# Design review of a nanobody against a Cytophagales Rieske domain-containing protein

The starting design was a 126-residue nanobody (VHH) that lay with its CDR3 along a strand of the target, a Rieske domain-containing protein from Cytophagales. All structures here were predicted, and the binding outcomes were computed from their interfaces rather than measured.

Target sequence, possibly one domain of the protein: MAWHKLFNSSAEAKAAIPLTKAKLFIIDGQRICLAQTAAGFFAVDDECPHLGESLSKGTTNYLNEVVCPWHNYRYNLNNGAECKYRTRSVKTYSIKEEAAGLYIEV

Starting design: QVQLQESGGGLVQPGGSLRLSCAASGFTFSSAPMYWVRQAPEKGLEWVSTIRSRGGTPYYKDSVKGRFTVSRDNAKNTLYLQMNSLKPEDAAQYYCAKEKSSVIFVEGNLADYFYRGQGTQVTVSS

Backbone model:
């Protein structure tokens, strides 16, 4: 596992990934959904555990969840748990915000 | 320096098949994730498929899932794309690609993220 720089500043990150939105990154060949909520930036695997829809096509909500756009399955961005525990959890990735920018551990 | 050479493009009818190949050199192929990207006339570069260096299921753009299969032969430093059930919307210049750095923003300008070869043209005509 290694740290990768996503953005050079918080301002750049917020411009690329607006509040309530998620965007797709490929990091060392891995598809990762990077999302913003009021609590900050979070990262999960892009594949919805339910039926494989792209989570980065979805939105985030005030409960700190990413919402899959196909069947509205919701995943906690801190621990990856599905809100009703119907699926496996989605894998989460550590994000850190520093003076030099925003980073992800993959 | 990274060198990528695509081949195998051509003209096919809708429903036809093509197999693209990419010869790679100038980097440790077996350690690098590899990509197929494409560009239709007057459009930007579009991601098609990713295959990781070892293990894991390859990734595909939704519109090609079930029709395209990416594979690699690390002993031959070669990347492949089997394209079946081709549609007119698949017509494009196809590029074998290697990431310039470990992070790719998919909605960004993909030309900025990849080394590419000259490409190989896939034409699907009715």
């Amino acid at each position: 596992m290694a740290w990768h720089k996503l953005f050079n500043s918080s301002a750049e990150a917020k411009a690329a990934i607006p509040l309530t939105k998620a965007k797709l990154f490929i990091i060392d060949g891995q598809r990762i959904c990077l999302a913003q909520t009021a609590a900050g930036f979070f990262a999960v695997d892009d594949e919805c555990p339910h039926l494989g829809e792209s989570l980065s096509k979805g939105t985030t909500n005030y409960l700190n969840e990413v919402v899959c756009p196909w069947h509205n399955y919701r995943y906690n961005l801190n621990n990856g748990a599905e809100c009703k525990y119907r699926t496996r959890s989605v894998k989460t990735y550590s994000i850190k915000e520093e003076a030099a920018g925003l980073y992800i551990e993959v | 320096q990274v060198q990528l050479q695509e081949s195998g493009g051509g003209l096919v009818q809708p429903g036809g098949s093509l197999r693209l190949s990419c010869a790679a050199s100038g980097f440790t192929f077996s350690s690098a994730p590899m990509y197929w990207v494409r560009q239709a006339p007057e459009k930007g570069l579009e991601w098609v498929s990713t295959i990781r260096s070892r293990g894991g299921t390859p990734y595909y753009k939704d519109s090609v899932k079930g029709r395209f299969t990416v594979s690699r032969d690390n002993a031959k430093n070669t990347l492949y794309l089997q394209m079946n059930s081709l549609k007119p919307e698949d017509a494009a210049q196809y590029y074998c690609a290697k990431e310039k750095s470990s992070v790719i923003f998919v909605e960004g300008n993909l030309a900025d993220y990849f080394y590419r070869g000259q490409g190989t043209q896939v034409t699907v005509s009715s």

Numbering runs sequentially along each chain and follows no antibody scheme. In CDR3, Ser102, Ile104 and Val106 made backbone hydrogen bonds with target Asp28, Ile26 and Leu24, respectively. Between them, Val103 and Phe105 packed around target Phe25, while Glu107 formed a salt bridge with target Lys23.

The binder's Pro33, Thr50, Arg52 and Tyr59 gathered around the turn from target Asp28 to Arg31, and its Tyr35 and Trp47 rested on target Ile26. Binder Asp62 paired with target Lys57 but also lay near target Glu53, and binder Glu99 sat close to another like charge, target Asp28. Each variant was made from the running best, initially this design, and compared with it.

1. Pro33Tyr/Ser102Gly was predicted to weaken binding greatly. Pro33 had rested on target Asp28 and Gly29, and Ser102 had hydrogen-bonded to target His4, but the variant could not be placed reliably on the target. Tyrosine may have crowded the turn, or glycine may have loosened CDR3; the two effects could not be separated.

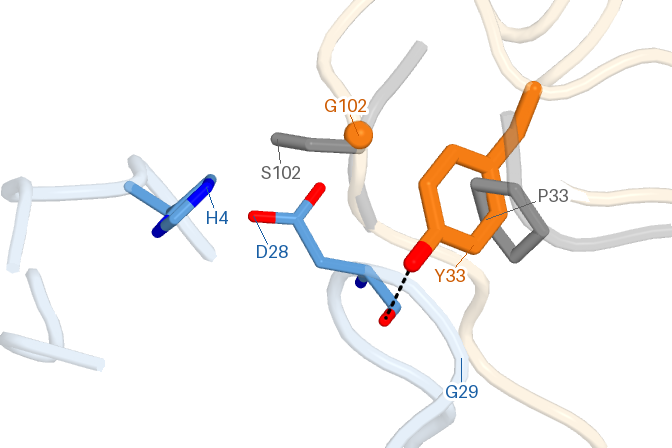
Pro33Tyr/Ser102Gly beside target His4, Asp28 and Gly29, with old side chains in gray, new ones in orange and target residues in blue. Only one of the repeated predictions is pictured each time, with dashes for its possible hydrogen bonds; a bond that most other predictions lack is treated as absent in the text.

2. With Ser102Pro alone, computed binding went down sharply. Proline kept the packing on target His4 and the backbone bond with Asp28 but, having no hydroxyl, lost the hydrogen bond to His4. The binder's Pro33, Trp47 and Val103 also lost contact with target Asp28, Arg31 and Leu6, respectively, suggesting that the rigid ring fitted poorly in this background.

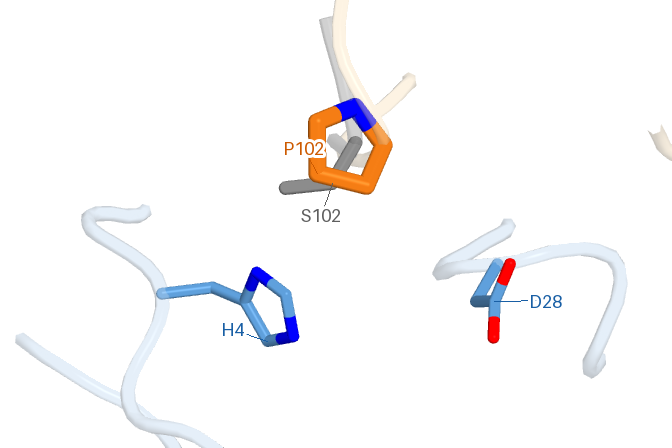
Ser102Pro with target His4 and Asp28.

3. Ser102Pro/Ile104Val was predicted to be very damaging. Pro102 only grazed the target, and the shorter Val104 kept its backbone bond with target Ile26 without packing against it. The pose shifted, with binder Arg52 leaving target Gly29 for a salt bridge and hydrogen bond with Asp28. Those gains apparently did not offset the losses, which included packing by binder Trp47 and Tyr59.

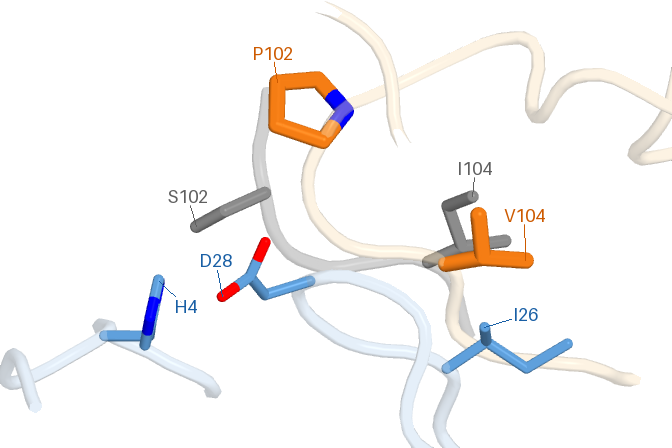
Ser102Pro/Ile104Val alongside target His4, Ile26 and Asp28.

4. For Ser102Pro/Asp112Glu, predicted binding was reduced. Proline again gave up the hydrogen bond to target His4. Binder Phe105 gained target Phe7, while Val103 and Val106 lost target Leu6 and Phe25. The penalty was smaller than for Ser102Pro alone, but neither acid at position 112 touched the target steadily, so no direct contact there explained the difference.

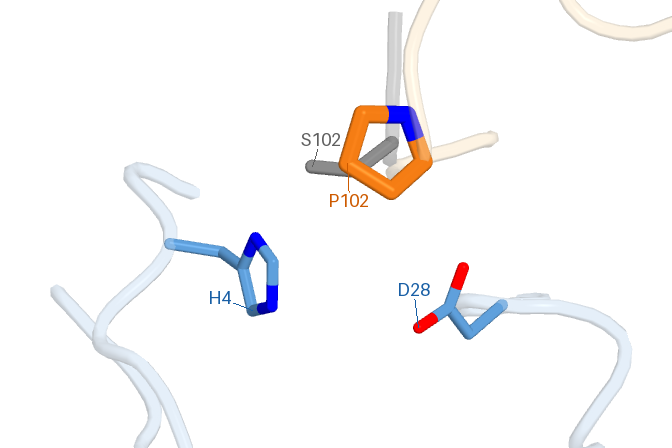
The Ser102Pro substitution near target His4 and Asp28.

5. The Arg52Thr variant was predicted to bind much more weakly. In CDR2, arginine had lain against target Gly29 and hydrogen-bonded to Gln30. Threonine made no lasting contact, probably because it could not span the gap, and nearby binder Tyr59 also lost its packing on target Gln30.

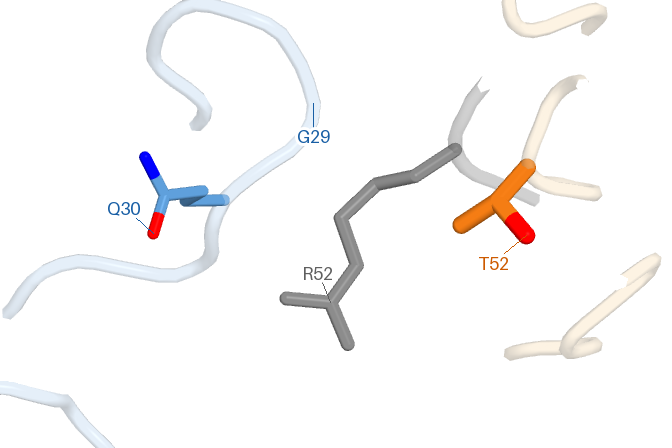
Arg52Thr with target Gly29 and Gln30.

6. Arg52Lys/Glu107Asp sent computed binding far down. Both charges were conserved: lysine still reached target Gly29 and Gln30, and aspartate kept the salt bridge with target Lys23. However, the shorter acid no longer packed against that lysine, and binder Val106 lost target Phe25. Side-chain length or shape seemed to matter beyond charge, though neither substitution could be singled out.

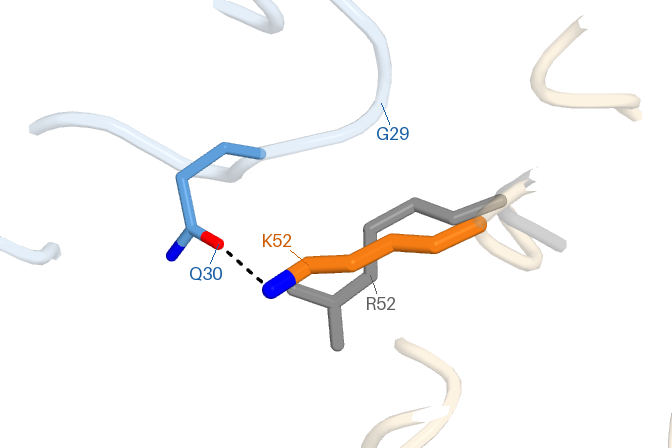
The Arg52Lys substitution beside target Gly29 and Gln30.

7. Pro33Asn was predicted to strengthen binding and became the running best. In CDR1, proline had simply packed against target Asp28 and Gly29. Asparagine kept the Gly29 contact and hydrogen-bonded to both the backbone and the side chain of Asp28. An amide able to donate hydrogen bonds plausibly suited this acidic turn, outweighing the lost contact between binder Thr50 and target Gly29.

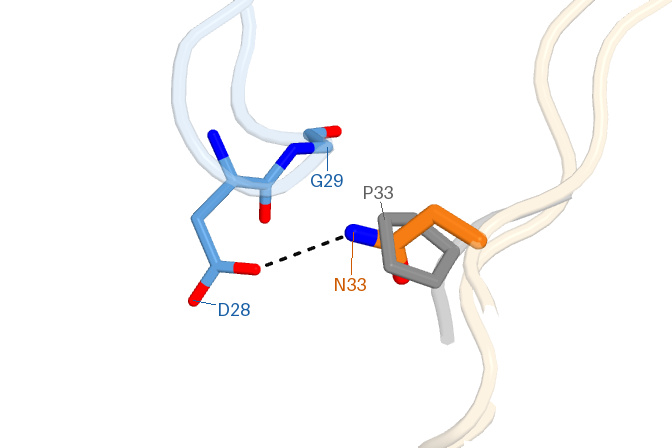
Pro33Asn with target Asp28 and Gly29.

8. With Arg52Glu/Ile104Leu, predicted binding was greatly reduced. No dependable pose emerged, so new contacts could not be read. The charge reversal may have brought an acid too near target Asp28, while leucine removed the beta-branching that favors a strand where the binder paired with target Ile26. Either could have contributed.

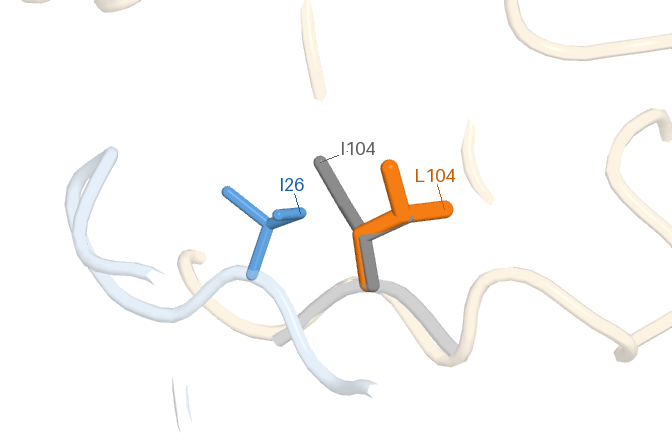
The Ile104Leu substitution next to target Ile26.

9. Tyr59Trp was predicted to weaken binding. The CDR2 tyrosine had packed against target Gln30 and Arg31, whereas tryptophan lay on Ile26 and Arg31. Binder Asn33 lost target Gly29, binder Val106 lost target Phe25, and binder Lys65 came near the like charge of target Arg31. The larger ring appeared to fit only at its neighbors' expense.

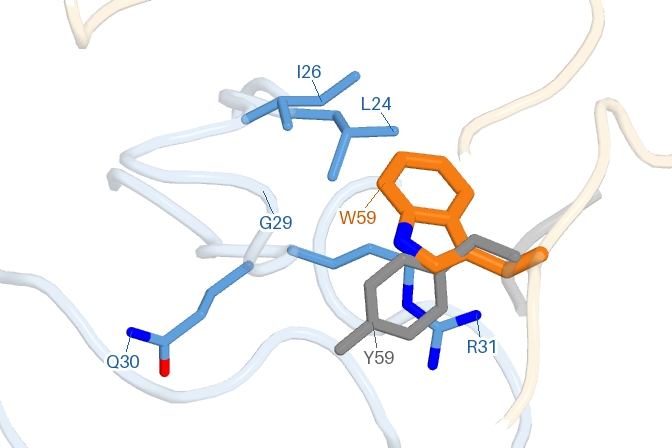
Tyr59Trp among target Leu24, Ile26, Gly29, Gln30 and Arg31.

10. Computed binding went down steeply with Tyr35Phe/Ile104Met. Both positions still packed against target Ile26, the backbone bond survived, and binder Arg54 even gained a salt bridge with target Asp28. The contacts therefore did not explain the result. Loss of the tyrosine hydroxyl and the flexibility of methionine were both possible costs.

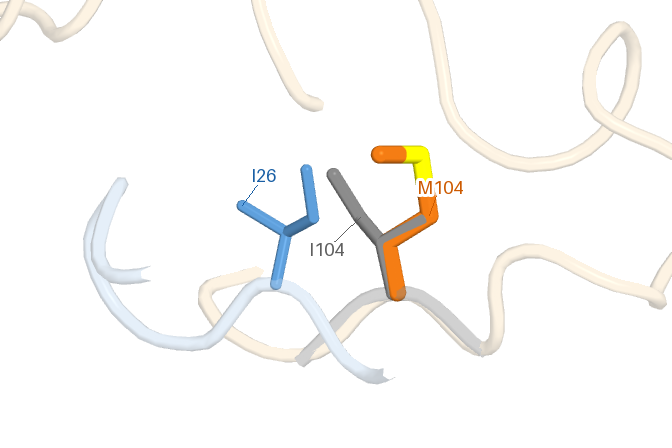
The Ile104Met substitution with target Ile26.

11. Val103Leu/Phe105Leu was predicted to be damaging. Leu103 exchanged target His4 for Leu6 while keeping Phe25 and Ile27. Phe105 had spanned target Ala16, Lys23 and Phe25, but leucine reached only Phe25, and binder Val106 and Glu107 lost packing too. Removal of the broad aromatic face was a plausible cause, although it was not tested alone.

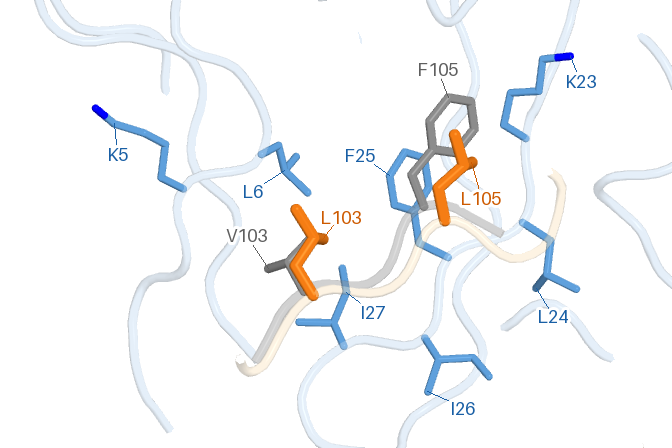
Val103Leu/Phe105Leu with target Lys5, Leu6 and the stretch from Lys23 to Ile27.

12. Ser102Pro/Ile104Val, now made alongside Asn33, was predicted to be advantageous and was carried forward. Pro102 packed against target His4 and Asp28, and both positions kept their backbone bonds, though Val104 gave up packing on target Ile26. Binder Tyr59 gained a hydrogen bond to the target Gly29 backbone, and Phe105 reached target Phe7. The same pair had been very damaging in variant 3, which differed only at position 33, so its effect depended on that residue. Yet Asn33 lost its hydrogen bonds here, suggesting that it helped through the way the loops settled together.

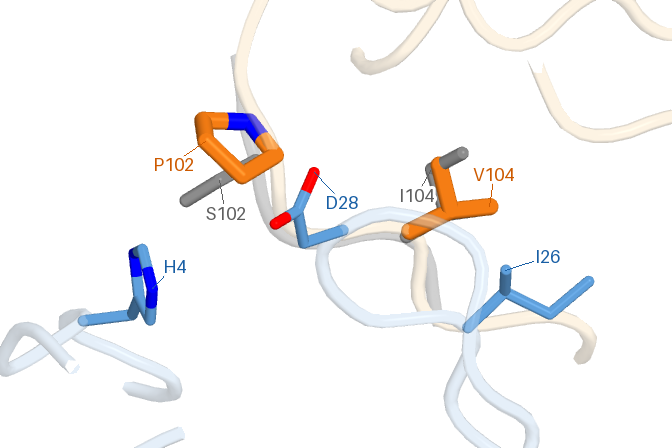
Ser102Pro/Ile104Val beside target His4, Ile26 and Asp28.

13. The Glu99Pro/Ser101Gly variant was predicted to bind more tightly and became the running best. Neither new CDR3 residue touched the target steadily, but the acid near target Asp28 was gone, and binder Tyr59 and Val103 gained packing on target Ile26 and Ile27, respectively. Relief of repulsion was one likely reason, and reshaping of the loop by proline and glycine another. Neither substitution was tested separately.

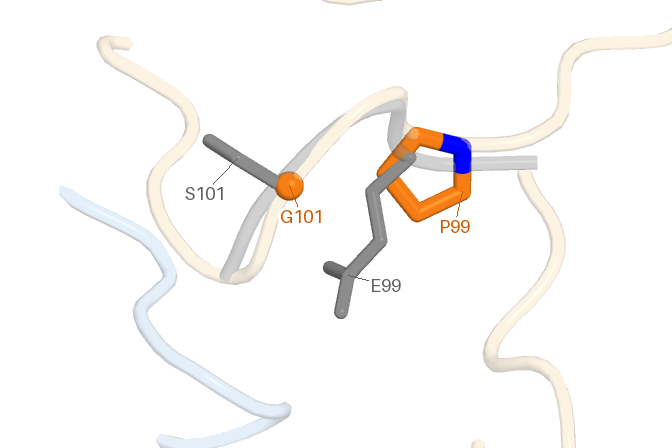
Glu99Pro/Ser101Gly, with no target residue close enough to be drawn.

14. Val104Asn was predicted to weaken binding severely. Valine had paired with the backbone of target Ile26, and with asparagine the complex could not be modelled with confidence. Although that bond used main-chain atoms, a polar side chain with little preference for strands may have destabilized the pairing beside this hydrophobic surface.

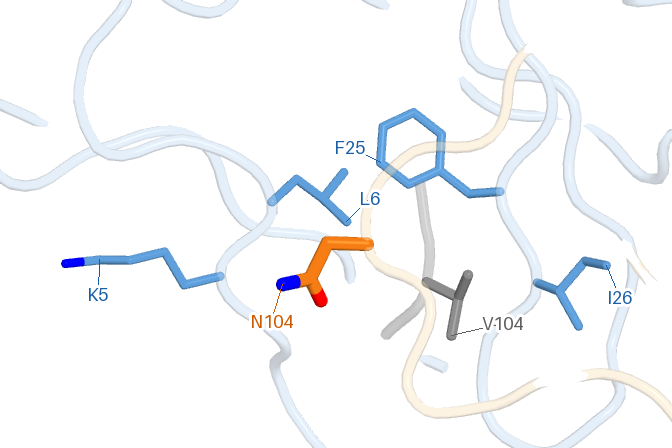
Val104Asn with target Lys5, Leu6, Phe25 and Ile26.

15. Predicted binding was also heavily reduced by Tyr59Gln/Val104Trp. No trustworthy pose remained. Glutamine removed the ring that had rested on target Ile26 and Arg31, along with the hydroxyl available to Gly29, while tryptophan may have been too bulky for the paired strand. Their shares of the loss were unknown.

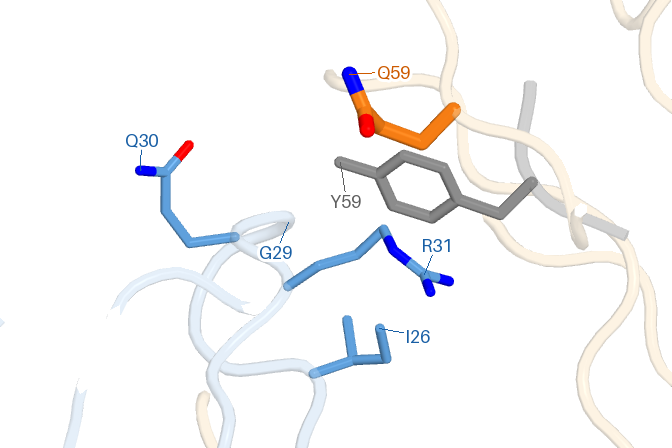
The Tyr59Gln substitution near target Ile26, Gly29, Gln30 and Arg31.

16. With Tyr59Trp/Val104Ile, computed binding went down. Tryptophan spread over target Ile26, Gly29, Gln30 and Arg31 but lost the hydrogen bond to the Gly29 backbone. Isoleucine kept its backbone bond without adding packing, and binder Trp47 and Val103 lost target Ile26 and Leu6. The result agreed with Tyr59Trp alone in variant 9, though isoleucine may also have contributed.

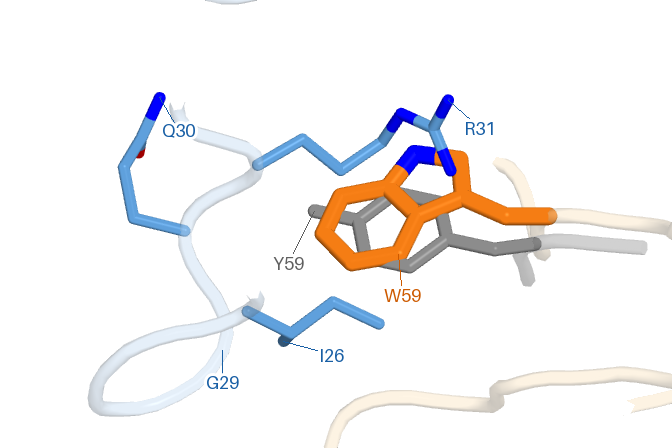
The Tyr59Trp substitution with target Ile26, Gly29, Gln30 and Arg31.

17. Arg54Ser left predicted binding essentially unchanged and was not carried forward. Neither side chain at this CDR2 position held a steady contact with the target, which probably explained why so large a change in size and charge mattered so little.

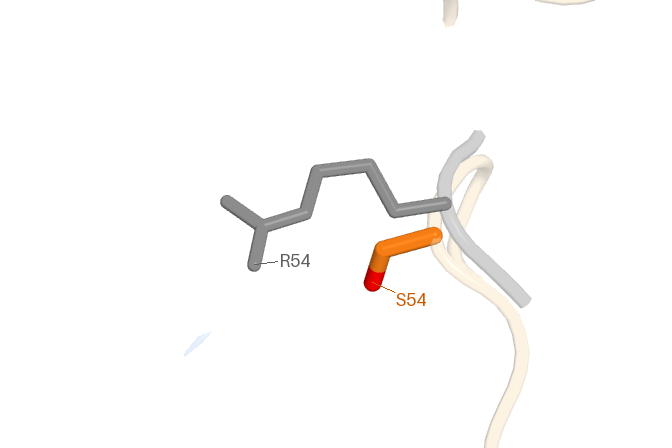
Arg54Ser, with no target residue near enough to appear.

18. Asn33Ser was predicted to be highly damaging. Both residues only brushed target Asp28 and Gly29, so their own contacts did not explain it. Elsewhere, binder Thr50 gained target Ile26, while Tyr59 lost both its packing there and its hydrogen bond to target Gly29. This supported an indirect role for asparagine in seating the binder around the turn.

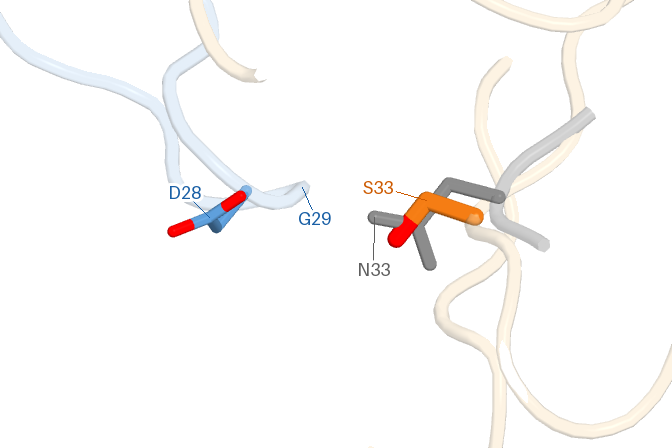
Asn33Ser beside target Asp28 and Gly29.

19. Phe105Tyr was predicted to be tolerated, with no clear gain, and the running best kept phenylalanine. Both rings packed against target Phe7, Ala16, Lys23 and Phe25. The aromatic face appeared to do the work, with room to spare for a hydroxyl.

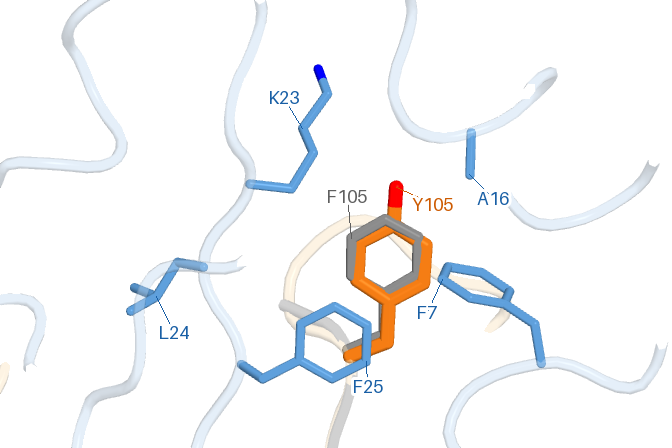
Phe105Tyr among target Phe7, Ala16, Lys23, Leu24 and Phe25.

The best design overall was variant 13, which carried Pro33Asn/Glu99Pro/Ser101Gly/Ser102Pro/Ile104Val. It was predicted to bind much more tightly than the starting design, and its interface was modelled with confidence.

Final design: QVQLQESGGGLVQPGGSLRLSCAASGFTFSSANMYWVRQAPEKGLEWVSTIRSRGGTPYYKDSVKGRFTVSRDNAKNTLYLQMNSLKPEDAAQYYCAKPKGPVVFVEGNLADYFYRGQGTQVTVSS

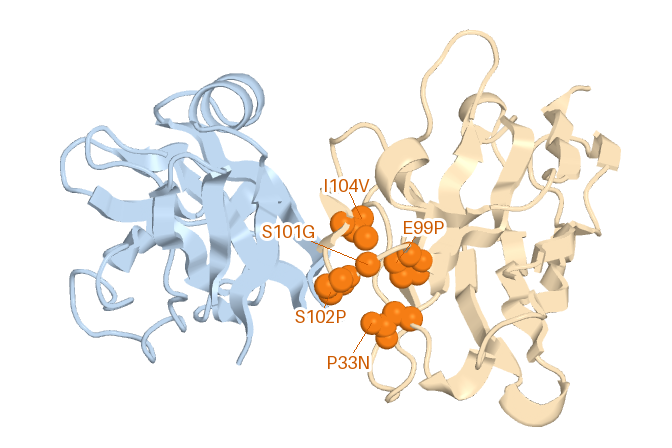
The whole final complex, with the target in pale blue, the binder in pale orange and side chains that differ from the start as orange spheres.

The predictions favored a binder whose CDR3 paired with the target backbone, through binder positions 102, 104 and 106 against target Asp28, Ile26 and Leu24. Position 104 did best with a beta-branched hydrophobic residue, finally valine. Asparagine there was strongly disfavored, as were the double substitutions containing leucine, methionine or tryptophan. Val103 and an aromatic ring at 105, either phenylalanine or tyrosine, covered the patch around target Phe25. Binder Tyr35 and Trp47 remained on target Ile26, and binder Glu107 and Asp62 kept salt bridges with target Lys23 and Lys57, although none of these was varied alone.

Around the target's turn, the predictions favored Asn33, Arg52 and Tyr59 on the binder. They also favored Pro99 with Gly101, a pair that removed an acid near target Asp28, while binder position 54 tolerated serine. The substitutions to avoid were serine at 33, a short residue such as threonine at 52, and tryptophan at 59. Proline at 102 improved predicted binding only in the company of Asn33 and Val104, so those residues were best treated as a set.